User: The target is an HK97 gp10 family phage protein, possibly just one domain of it, and the binder is a nanobody.

Target sequence: MSVKFKPNKRTAEAILKGSEVQALLARKAAEVAARAGEGFTSGVRVGKDRARAYVLPETYKARKNQARNHVLERAVGRG

Starting nanobody: QVQLQESGGGLVQPGGSLRLSCAASGLISDFNYMSWYRQAPGKERELVATTDDSGRTLQYADSVKGRFTISRDNAKNTVSLQMNSLKPEDTAVYYCNLKALEGLRLKSYWGQGTQVTVSS

Structure prediction before any mutation:
Amino acid sequence: MSVKFKPNKRTAEAILKGSEVQALLARKAAEVAARAGEGFTSGVRVGKDRARAYVLPETYKARKNQARNHVLERAVGRG
Amino acid sequence: QVQLQESGGGLVQPGGSLRLSCAASGLISDFNYMSWYRQAPGKERELVATTDDSGRTLQYADSVKGRFTISRDNAKNTVSLQMNSLKPEDTAVYYCNLKALEGLRLKSYWGQGTQVTVSS
Repeated sequence: MSVKFKPNKRTAEAILKGSEVQALLARKAAEVAARAGEGFTSGVRVGKDRARAYVLPETYKARKNQARNHVLERAVGRG
Repeated sequence: QVQLQESGGGLVQPGGSLRLSCAASGLISDFNYMSWYRQAPGKERELVATTDDSGRTLQYADSVKGRFTISRDNAKNTVSLQMNSLKPEDTAVYYCNLKALEGLRLKSYWGQGTQVTVSS
């Protein structure tokens, strides 16, 4: 016996914001930050429609390094 | 509170070897990264190597590839750096770093450093 569901768009959005998706996004962003090196941080922001991950140079030294050497682009590209 | 203790630094001749160790204590989340950094006099601190919580190596600095090996023992929450074929330019203070997910944000912790001197 099978039951068929047709989830609506709002249900899909709730799943995208769910704790499992947030944890997955946080782990992916954390790896990029770890590859980028000193002073890079990461996190997840929960927005109106979905959760979004970020990686940012948090310290002055990291901001200089990003501007000079593009370390985030390399950290993502090496994936 | 997370705390990191480095050990194993010292004076060694060129071509020699040293093994650094870093023990992490405190409440540490399952998703984390441990790294070694180094800072030579007059230079900016640079990444040497990074491993993740499963022991997978994410990165080595080009200057140490083939000579240094990062490894990890999760049962003891320790990371080690085996440094072979040491050169005078490897002289630096070596720092242990832990990046760990605490909630959805990545947090970073540093040890106090251990001196490595490679000299004749």

Where is the site?

Model: It runs along a target helix from Gln22 to Arg35, through a loop carrying Glu38, and onto the strand from Phe40 to Val44. Numbering is sequential along each chain, without an antibody scheme. All structures and binding outcomes here are computed, not measured. Each candidate is compared with the baseline, the best design so far.

User: How does a candidate with Phe31 to Gly and Leu106 to Thr bind compared with the start?

Model: It is predicted to bind more tightly and becomes the baseline. In CDR3, Thr106 keeps leucine's packing against target Ala30 and backbone pairing with Ser42, while its hydroxyl adds hydrogen bonds to Thr41 and Ser42. The binder's Lys99 also reaches target Ala33, Ala34 and Phe40. In CDR1, Gly31 mostly gives up phenylalanine's contact with target Arg27. Threonine plausibly suits the polar strand, though neither swap is isolated.

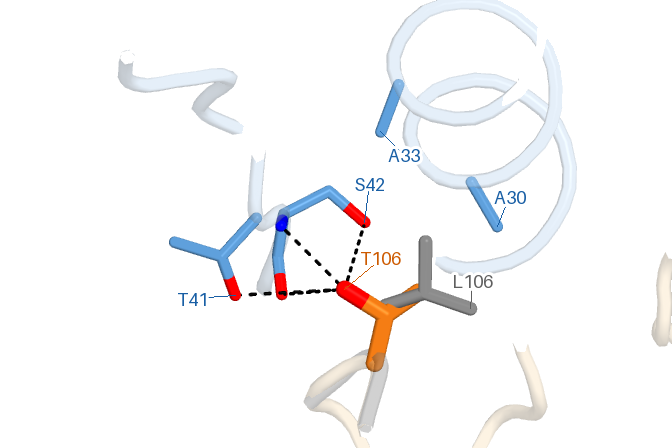
Leu106 to Thr near target Ala30, Thr41 and Ser42, with the old side chain gray, the new one orange and target residues blue. Each close-up shows one of several predicted models, with close polar atoms joined by dashes; the discussion ignores those that don't recur across predictions.

User: Would Gln59 to Asn with Leu104 to Lys help or hurt?

Model: Hurt badly, by prediction, with no reliable placement on the target. In the baseline, CDR2's Gln59 hydrogen-bonds to the backbone of target Arg35, and CDR3's Leu104 rests against target Gln22 and Val44. Asparagine may fall short, and lysine brings charge beside a hydrophobic valine.

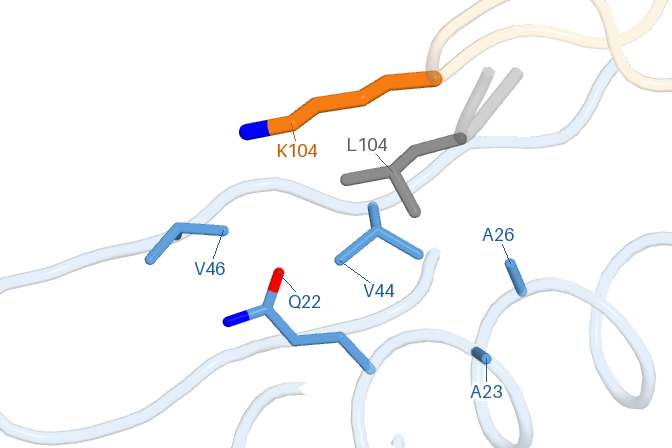
Leu104 to Lys near target Gln22, Ala26 and Val44.

User: What is your verdict on Arg56 to His with Arg105 to Ser?

Model: A large predicted hindrance, leaving the binding position uncertain. CDR2's Arg56 forms a salt bridge with target Glu31, which a shorter, mostly neutral histidine is unlikely to preserve. CDR3's Arg105 only grazes target Ser42, Gly43 and Tyr54 in this baseline.

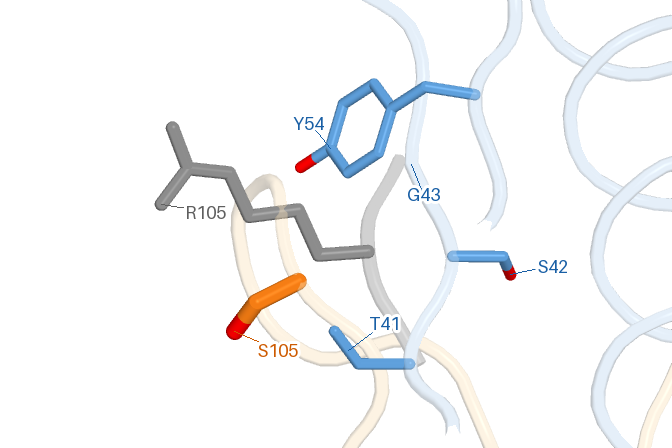
Arg105 to Ser, overlaid on the earlier pose, near target Ser42, Gly43 and Tyr54.

User: Describe binding with Tyr33 to Phe and Leu101 to Gly.

Model: It is predicted to be far weaker, with no dependable pose. CDR1's Tyr33 covers target Ala30, Glu31 and Ala34 and hydrogen-bonds to the Glu31 backbone, while CDR3's Leu101 lies against Ala26, Arg27 and Ala30. Removing both the hydroxyl and the leucine side chain probably loosens the hold on the helix.

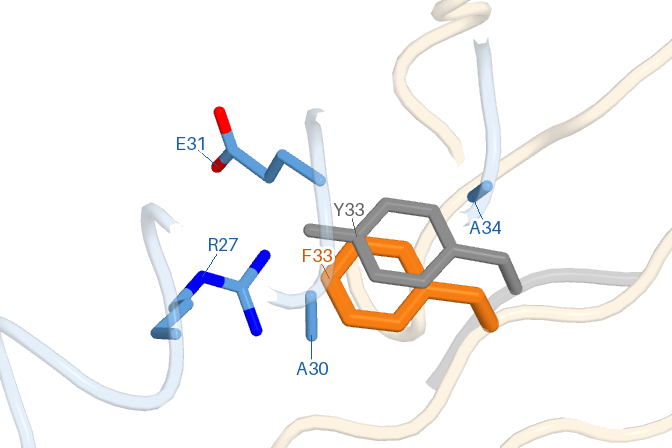
Tyr33 to Phe near target Ala30, Glu31 and Ala34.

User: Do Arg56 to Gln and Leu104 to Ile help or hurt?

Model: They hurt greatly in the prediction. Neutral Gln56 loses the salt bridge to target Glu31 and finds no lasting partner. Ile104 still touches target Val44 but loses leucine's backbone hydrogen bond there and its contact with Gln22, perhaps because it branches closer to the backbone.

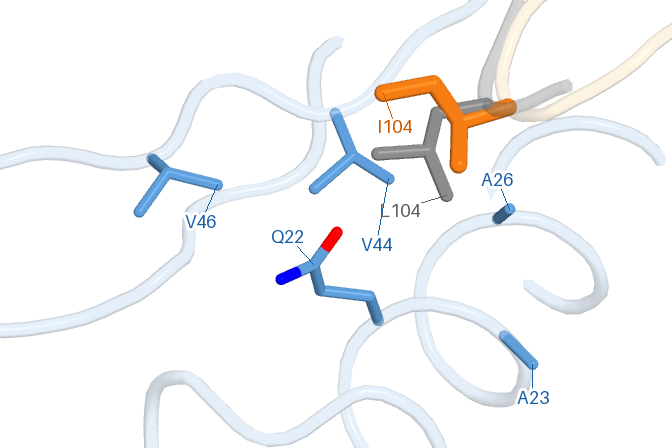
Leu104 to Ile near target Gln22 and Val44.

User: Are Leu58 to Thr and Thr106 to Ile a help, a hindrance or neither?

Model: A major predicted hindrance, and the candidate has no trustworthy pose. CDR2's Leu58 lies against target Glu31 and Arg35, with a backbone hydrogen bond to Arg35. Threonine offers less nonpolar surface there, while Ile106 lacks the hydroxyl that bonds to the target strand.

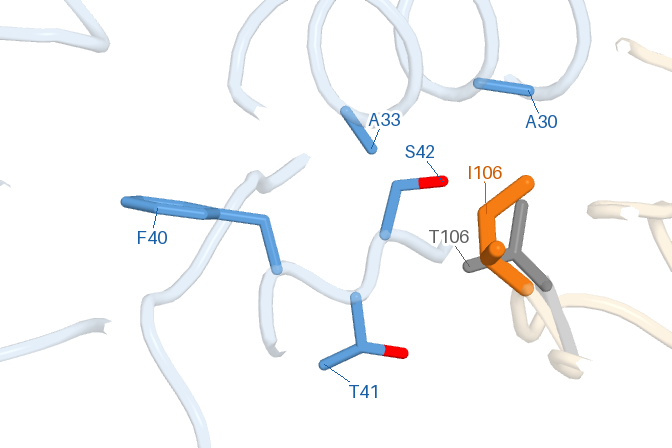
Thr106 to Ile, overlaid on the earlier pose, near target Ala30, Thr41 and Ser42.

User: How does Gly31 to Val with Asp53 to Ser compare?

Model: Predicted binding is tighter, making this the new baseline. Val31 restores packing against target Arg27, while CDR2's position 53 has no lasting contact before or after. The binder's Lys99 gains a hydrogen bond to the target's Ala33 backbone, though Leu101 slips off Arg27 and Ala30. Valine may help by covering arginine's nonpolar stem, but an indirect effect of serine remains possible.

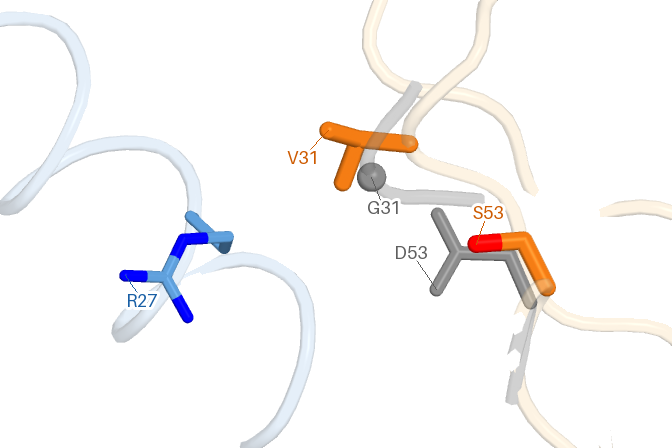
Gly31 to Val and Asp53 to Ser, with target Arg27.

User: Would Thr50 to Leu with Arg105 to Tyr help or hurt?

Model: Neither, really: predicted binding is about the same, so the baseline stays. CDR2's Thr50 only brushes target Ala34, whereas leucine packs against Ala34 and Arg35. Tyr105 trades this baseline's salt bridge with target Glu58 for packing on Gly43 and Tyr54 and a hydrogen bond to the Val44 backbone. The binder's Tyr33 and Gln59 lose their hydrogen bonds to the helix, so gains and losses may cancel.

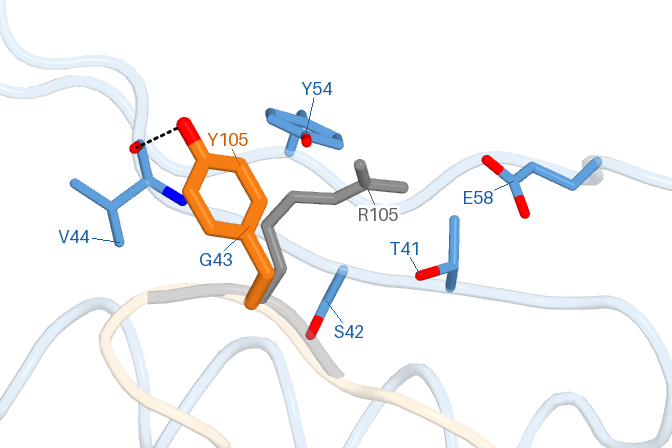
Arg105 to Tyr near target Gly43, Val44, Tyr54 and Glu58.

User: Your verdict on Leu58 to His with Lys99 to Phe?

Model: A severe predicted hindrance, with no convincing placement. CDR3's Lys99 hydrogen-bonds to the backbone of target Ala33, Gly37 and Phe40, where the helix ends, and phenylalanine's ring cannot do that. Histidine also puts a polar ring where leucine meets target Glu31 and Arg35.

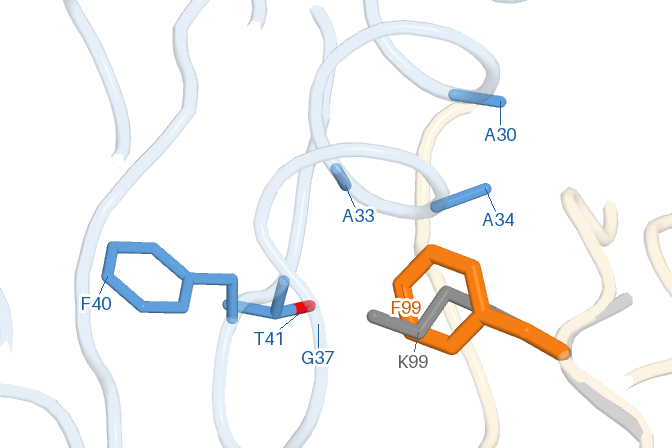
Lys99 to Phe, overlaid on the earlier pose, near target Ala33, Gly37 and Phe40.

User: Describe how Tyr33 to Phe with Leu58 to Met binds.

Model: Much more weakly, according to the prediction. Phe33 keeps the ring's packing but loses the hydrogen bond to target Glu31. Met58 makes no stable contact, and the binder's Arg56 loses its salt bridge. Being hydrophobic may not be enough at position 58.

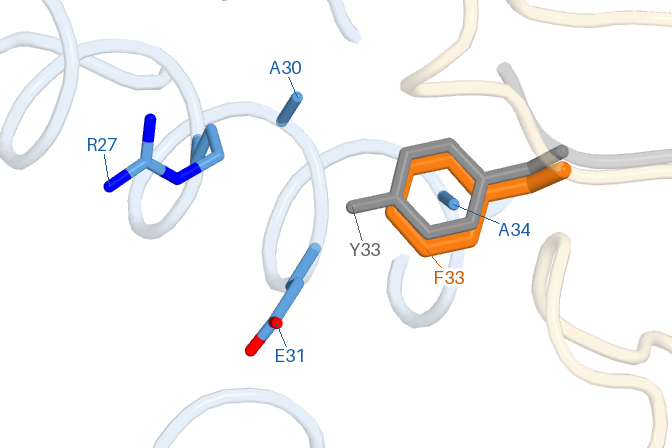
Tyr33 to Phe beside target Ala30, Glu31 and Ala34.

User: Would Leu58 to Tyr with Lys99 to Arg help or hurt?

Model: Hurt, and the predicted loss is large. Tyr58 touches target Arg35 but loses the backbone hydrogen bond and the Glu31 contact, and neighboring Gln59 lets go of Arg35. Arg99 still bonds to target Gly37 and Phe40, but no longer to Ala33.

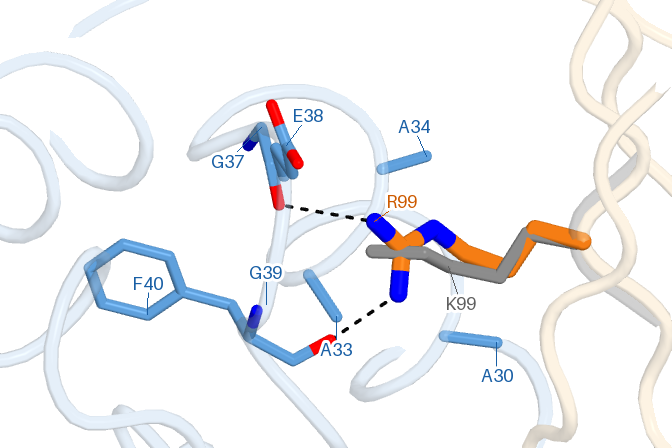
Lys99 to Arg near target Ala33, Ala34, Gly37 and Phe40.

User: Help, hindrance or neither for Leu58 to Lys with Lys99 to Tyr?

Model: A strong predicted hindrance, with no clear binding position. Lys58 would place positive charge beside target Arg35, and Tyr99 substitutes a bulky ring for the slender amine-tipped chain that reaches the target backbone.

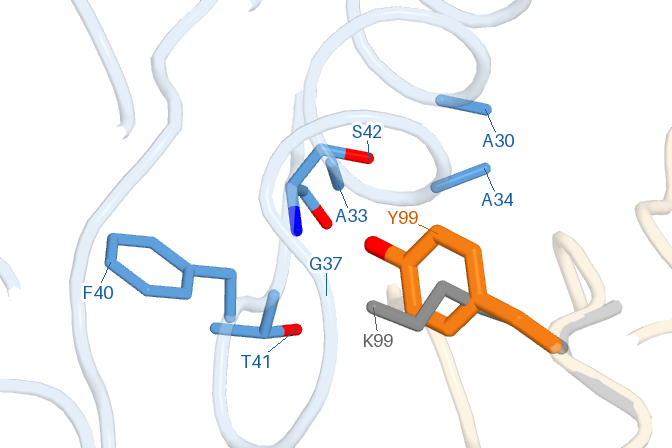
Lys99 to Tyr, overlaid on the earlier pose, near target Ala33, Gly37 and Phe40.

User: How does Leu58 to Ile with Lys99 to Arg compare with the baseline?

Model: It is predicted to bind more weakly. Ile58 keeps both packing and backbone bonding with target Arg35 but loses Glu31. Arg99 again misses the hydrogen bond to target Ala33, and Thr106 loses its bonds to target Thr41. The drop is smaller than with Tyr58 and the same Arg99, suggesting that a leucine-like shape fits better.

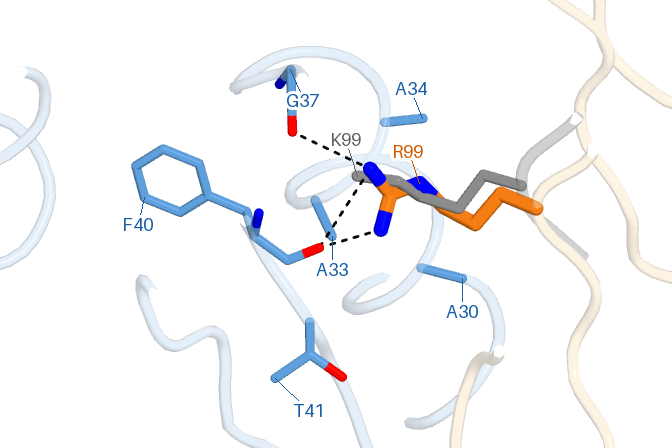
Lys99 to Arg beside target Ala33, Gly37, Phe40 and Thr41.

User: Do Leu101 to Phe and Leu104 to Tyr help or hurt?

Model: They are predicted to hurt a great deal. Phe101 adds target Ala30 to its Ala26 contact, but Tyr104 keeps only the backbone pairing with target Val44, losing the packing there and on Gln22. The binder's Gln59 and Lys99 also lose hydrogen bonds to the helix. The rings may be too bulky.

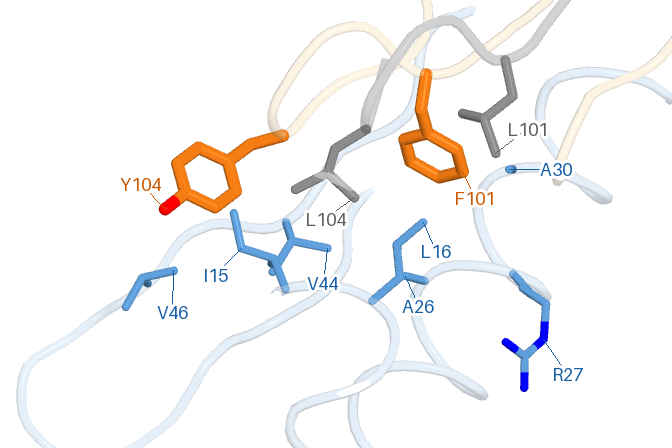
Leu101 to Phe and Leu104 to Tyr near target Ala26, Ala30 and Val44.

User: What is the verdict on Leu58 to Lys with Arg105 to Ser?

Model: A big hindrance in the prediction. Lys58 fails to hold target Glu31 or Arg35, and Ser105 only skims the strand, giving up the salt bridge to target Glu58. The binder's Arg56 loses its salt bridge too.

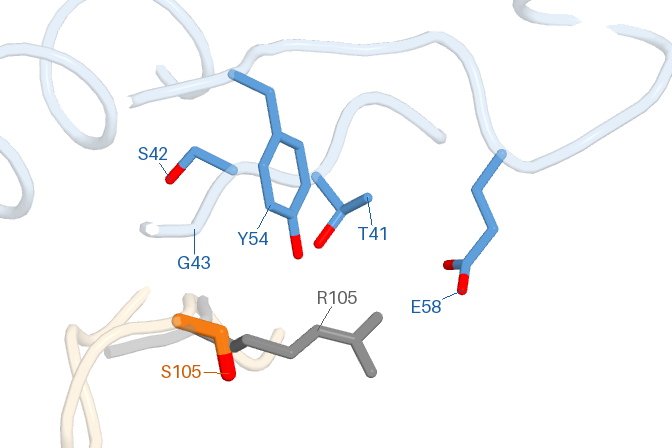
Arg105 to Ser near target Ser42, Gly43 and Glu58.

User: Describe binding with Leu58 to Asn and Arg105 to Ala.

Model: It is expected to be far weaker. Asn58 loses leucine's contacts, and nearby Arg56 and Gln59 lose their bonds to the target helix. Ala105 gives up the bridge to target Glu58 without the replacement packing that tyrosine supplies.

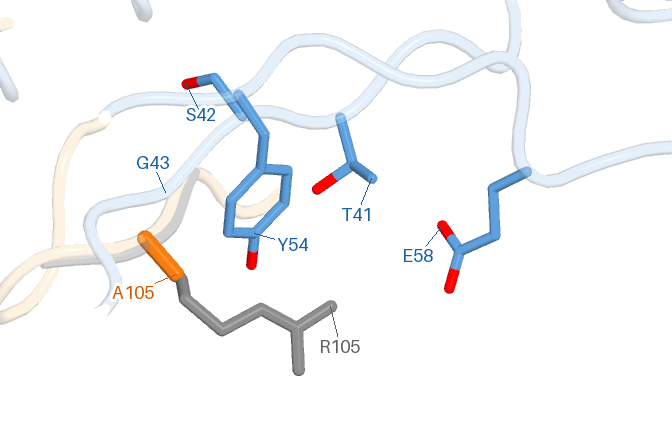
Arg105 to Ala near target Ser42, Gly43 and Glu58.

User: Would Tyr33 to Phe with Leu58 to Thr help or hurt?

Model: Hurt heavily, as modelled. Phe33 again packs without hydrogen-bonding to target Glu31. Thr58 makes no lasting contact, and Arg56 and Gln59 again lose their bonds, suggesting that leucine helps seat this stretch of CDR2.

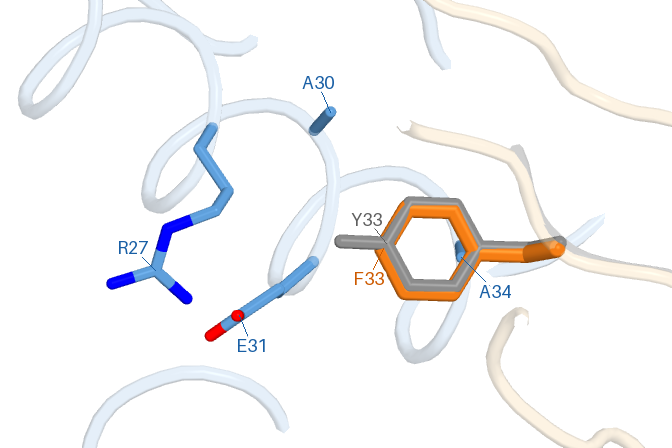
Tyr33 to Phe near target Arg27, Ala30, Glu31 and Ala34.

User: And your verdict on Leu58 to Glu with Lys99 to Gln?

Model: A large predicted hindrance, with no credible pose. The new glutamate would sit near the like-charged target Glu31, and Gln99 lacks lysine's reach and positive charge for engaging backbone oxygens.

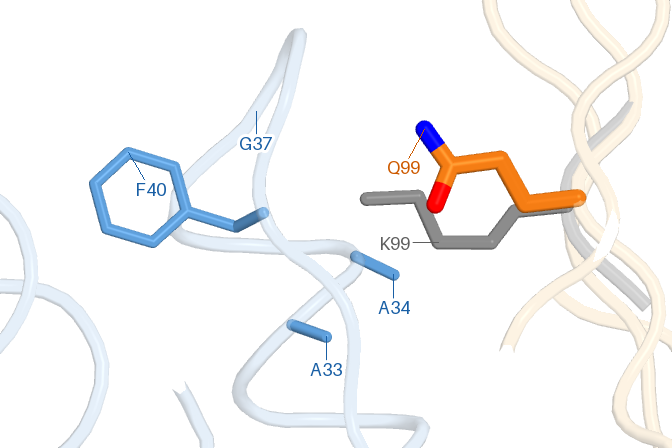
Lys99 to Gln, overlaid on the earlier pose, near target Ala33, Gly37 and Phe40.

User: Which design is best overall?

Model: The one carrying Phe31 to Val, Asp53 to Ser and Leu106 to Thr. It is predicted to bind far better than the start, with moderate confidence in its interface.

Final sequence: QVQLQESGGGLVQPGGSLRLSCAASGLISDVNYMSWYRQAPGKERELVATTDSSGRTLQYADSVKGRFTISRDNAKNTVSLQMNSLKPEDTAVYYCNLKALEGLRTKSYWGQGTQVTVSS

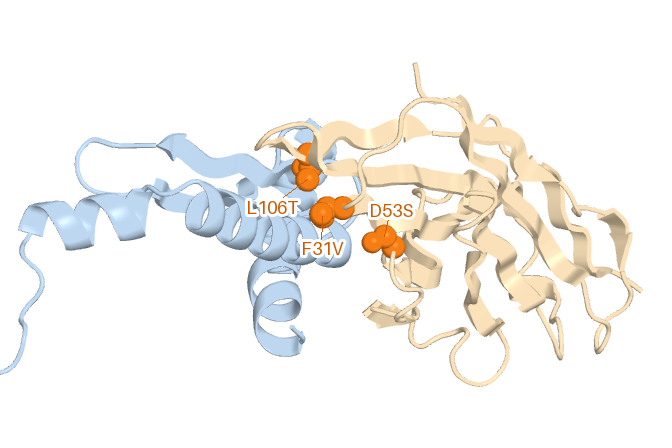
The whole final complex, with the target pale blue, the binder pale orange and side chains that differ from the start as orange spheres.

User: What does this target want from a binder?

Model: Along the helix, the predictions favor a compact hydrophobic Val31 against target Arg27, Tyr33 with its hydroxyl at Glu31, and a positive Arg56 pairing with that glutamate. They favor Leu58 and Gln59 against target Arg35, and Lys99 reaching the backbone where the helix ends. Framework Tyr37, Arg45 and Trp110 surround target Glu38 throughout the final interface, though no swap tests them.

In CDR3, they favor Leu101 against target Ala26, Leu104 against Val44, and a small, hydroxyl-bearing Thr106 at Thr41 and Ser42. Position 105 appears to accept arginine or tyrosine, both large enough to reach the target.

They disfavor replacing Leu58, Lys99 or Leu104, removing Tyr33's hydroxyl or Arg56's charge, and shrinking position 105. Because every swap comes paired with another, these preferences are inferences rather than isolated effects.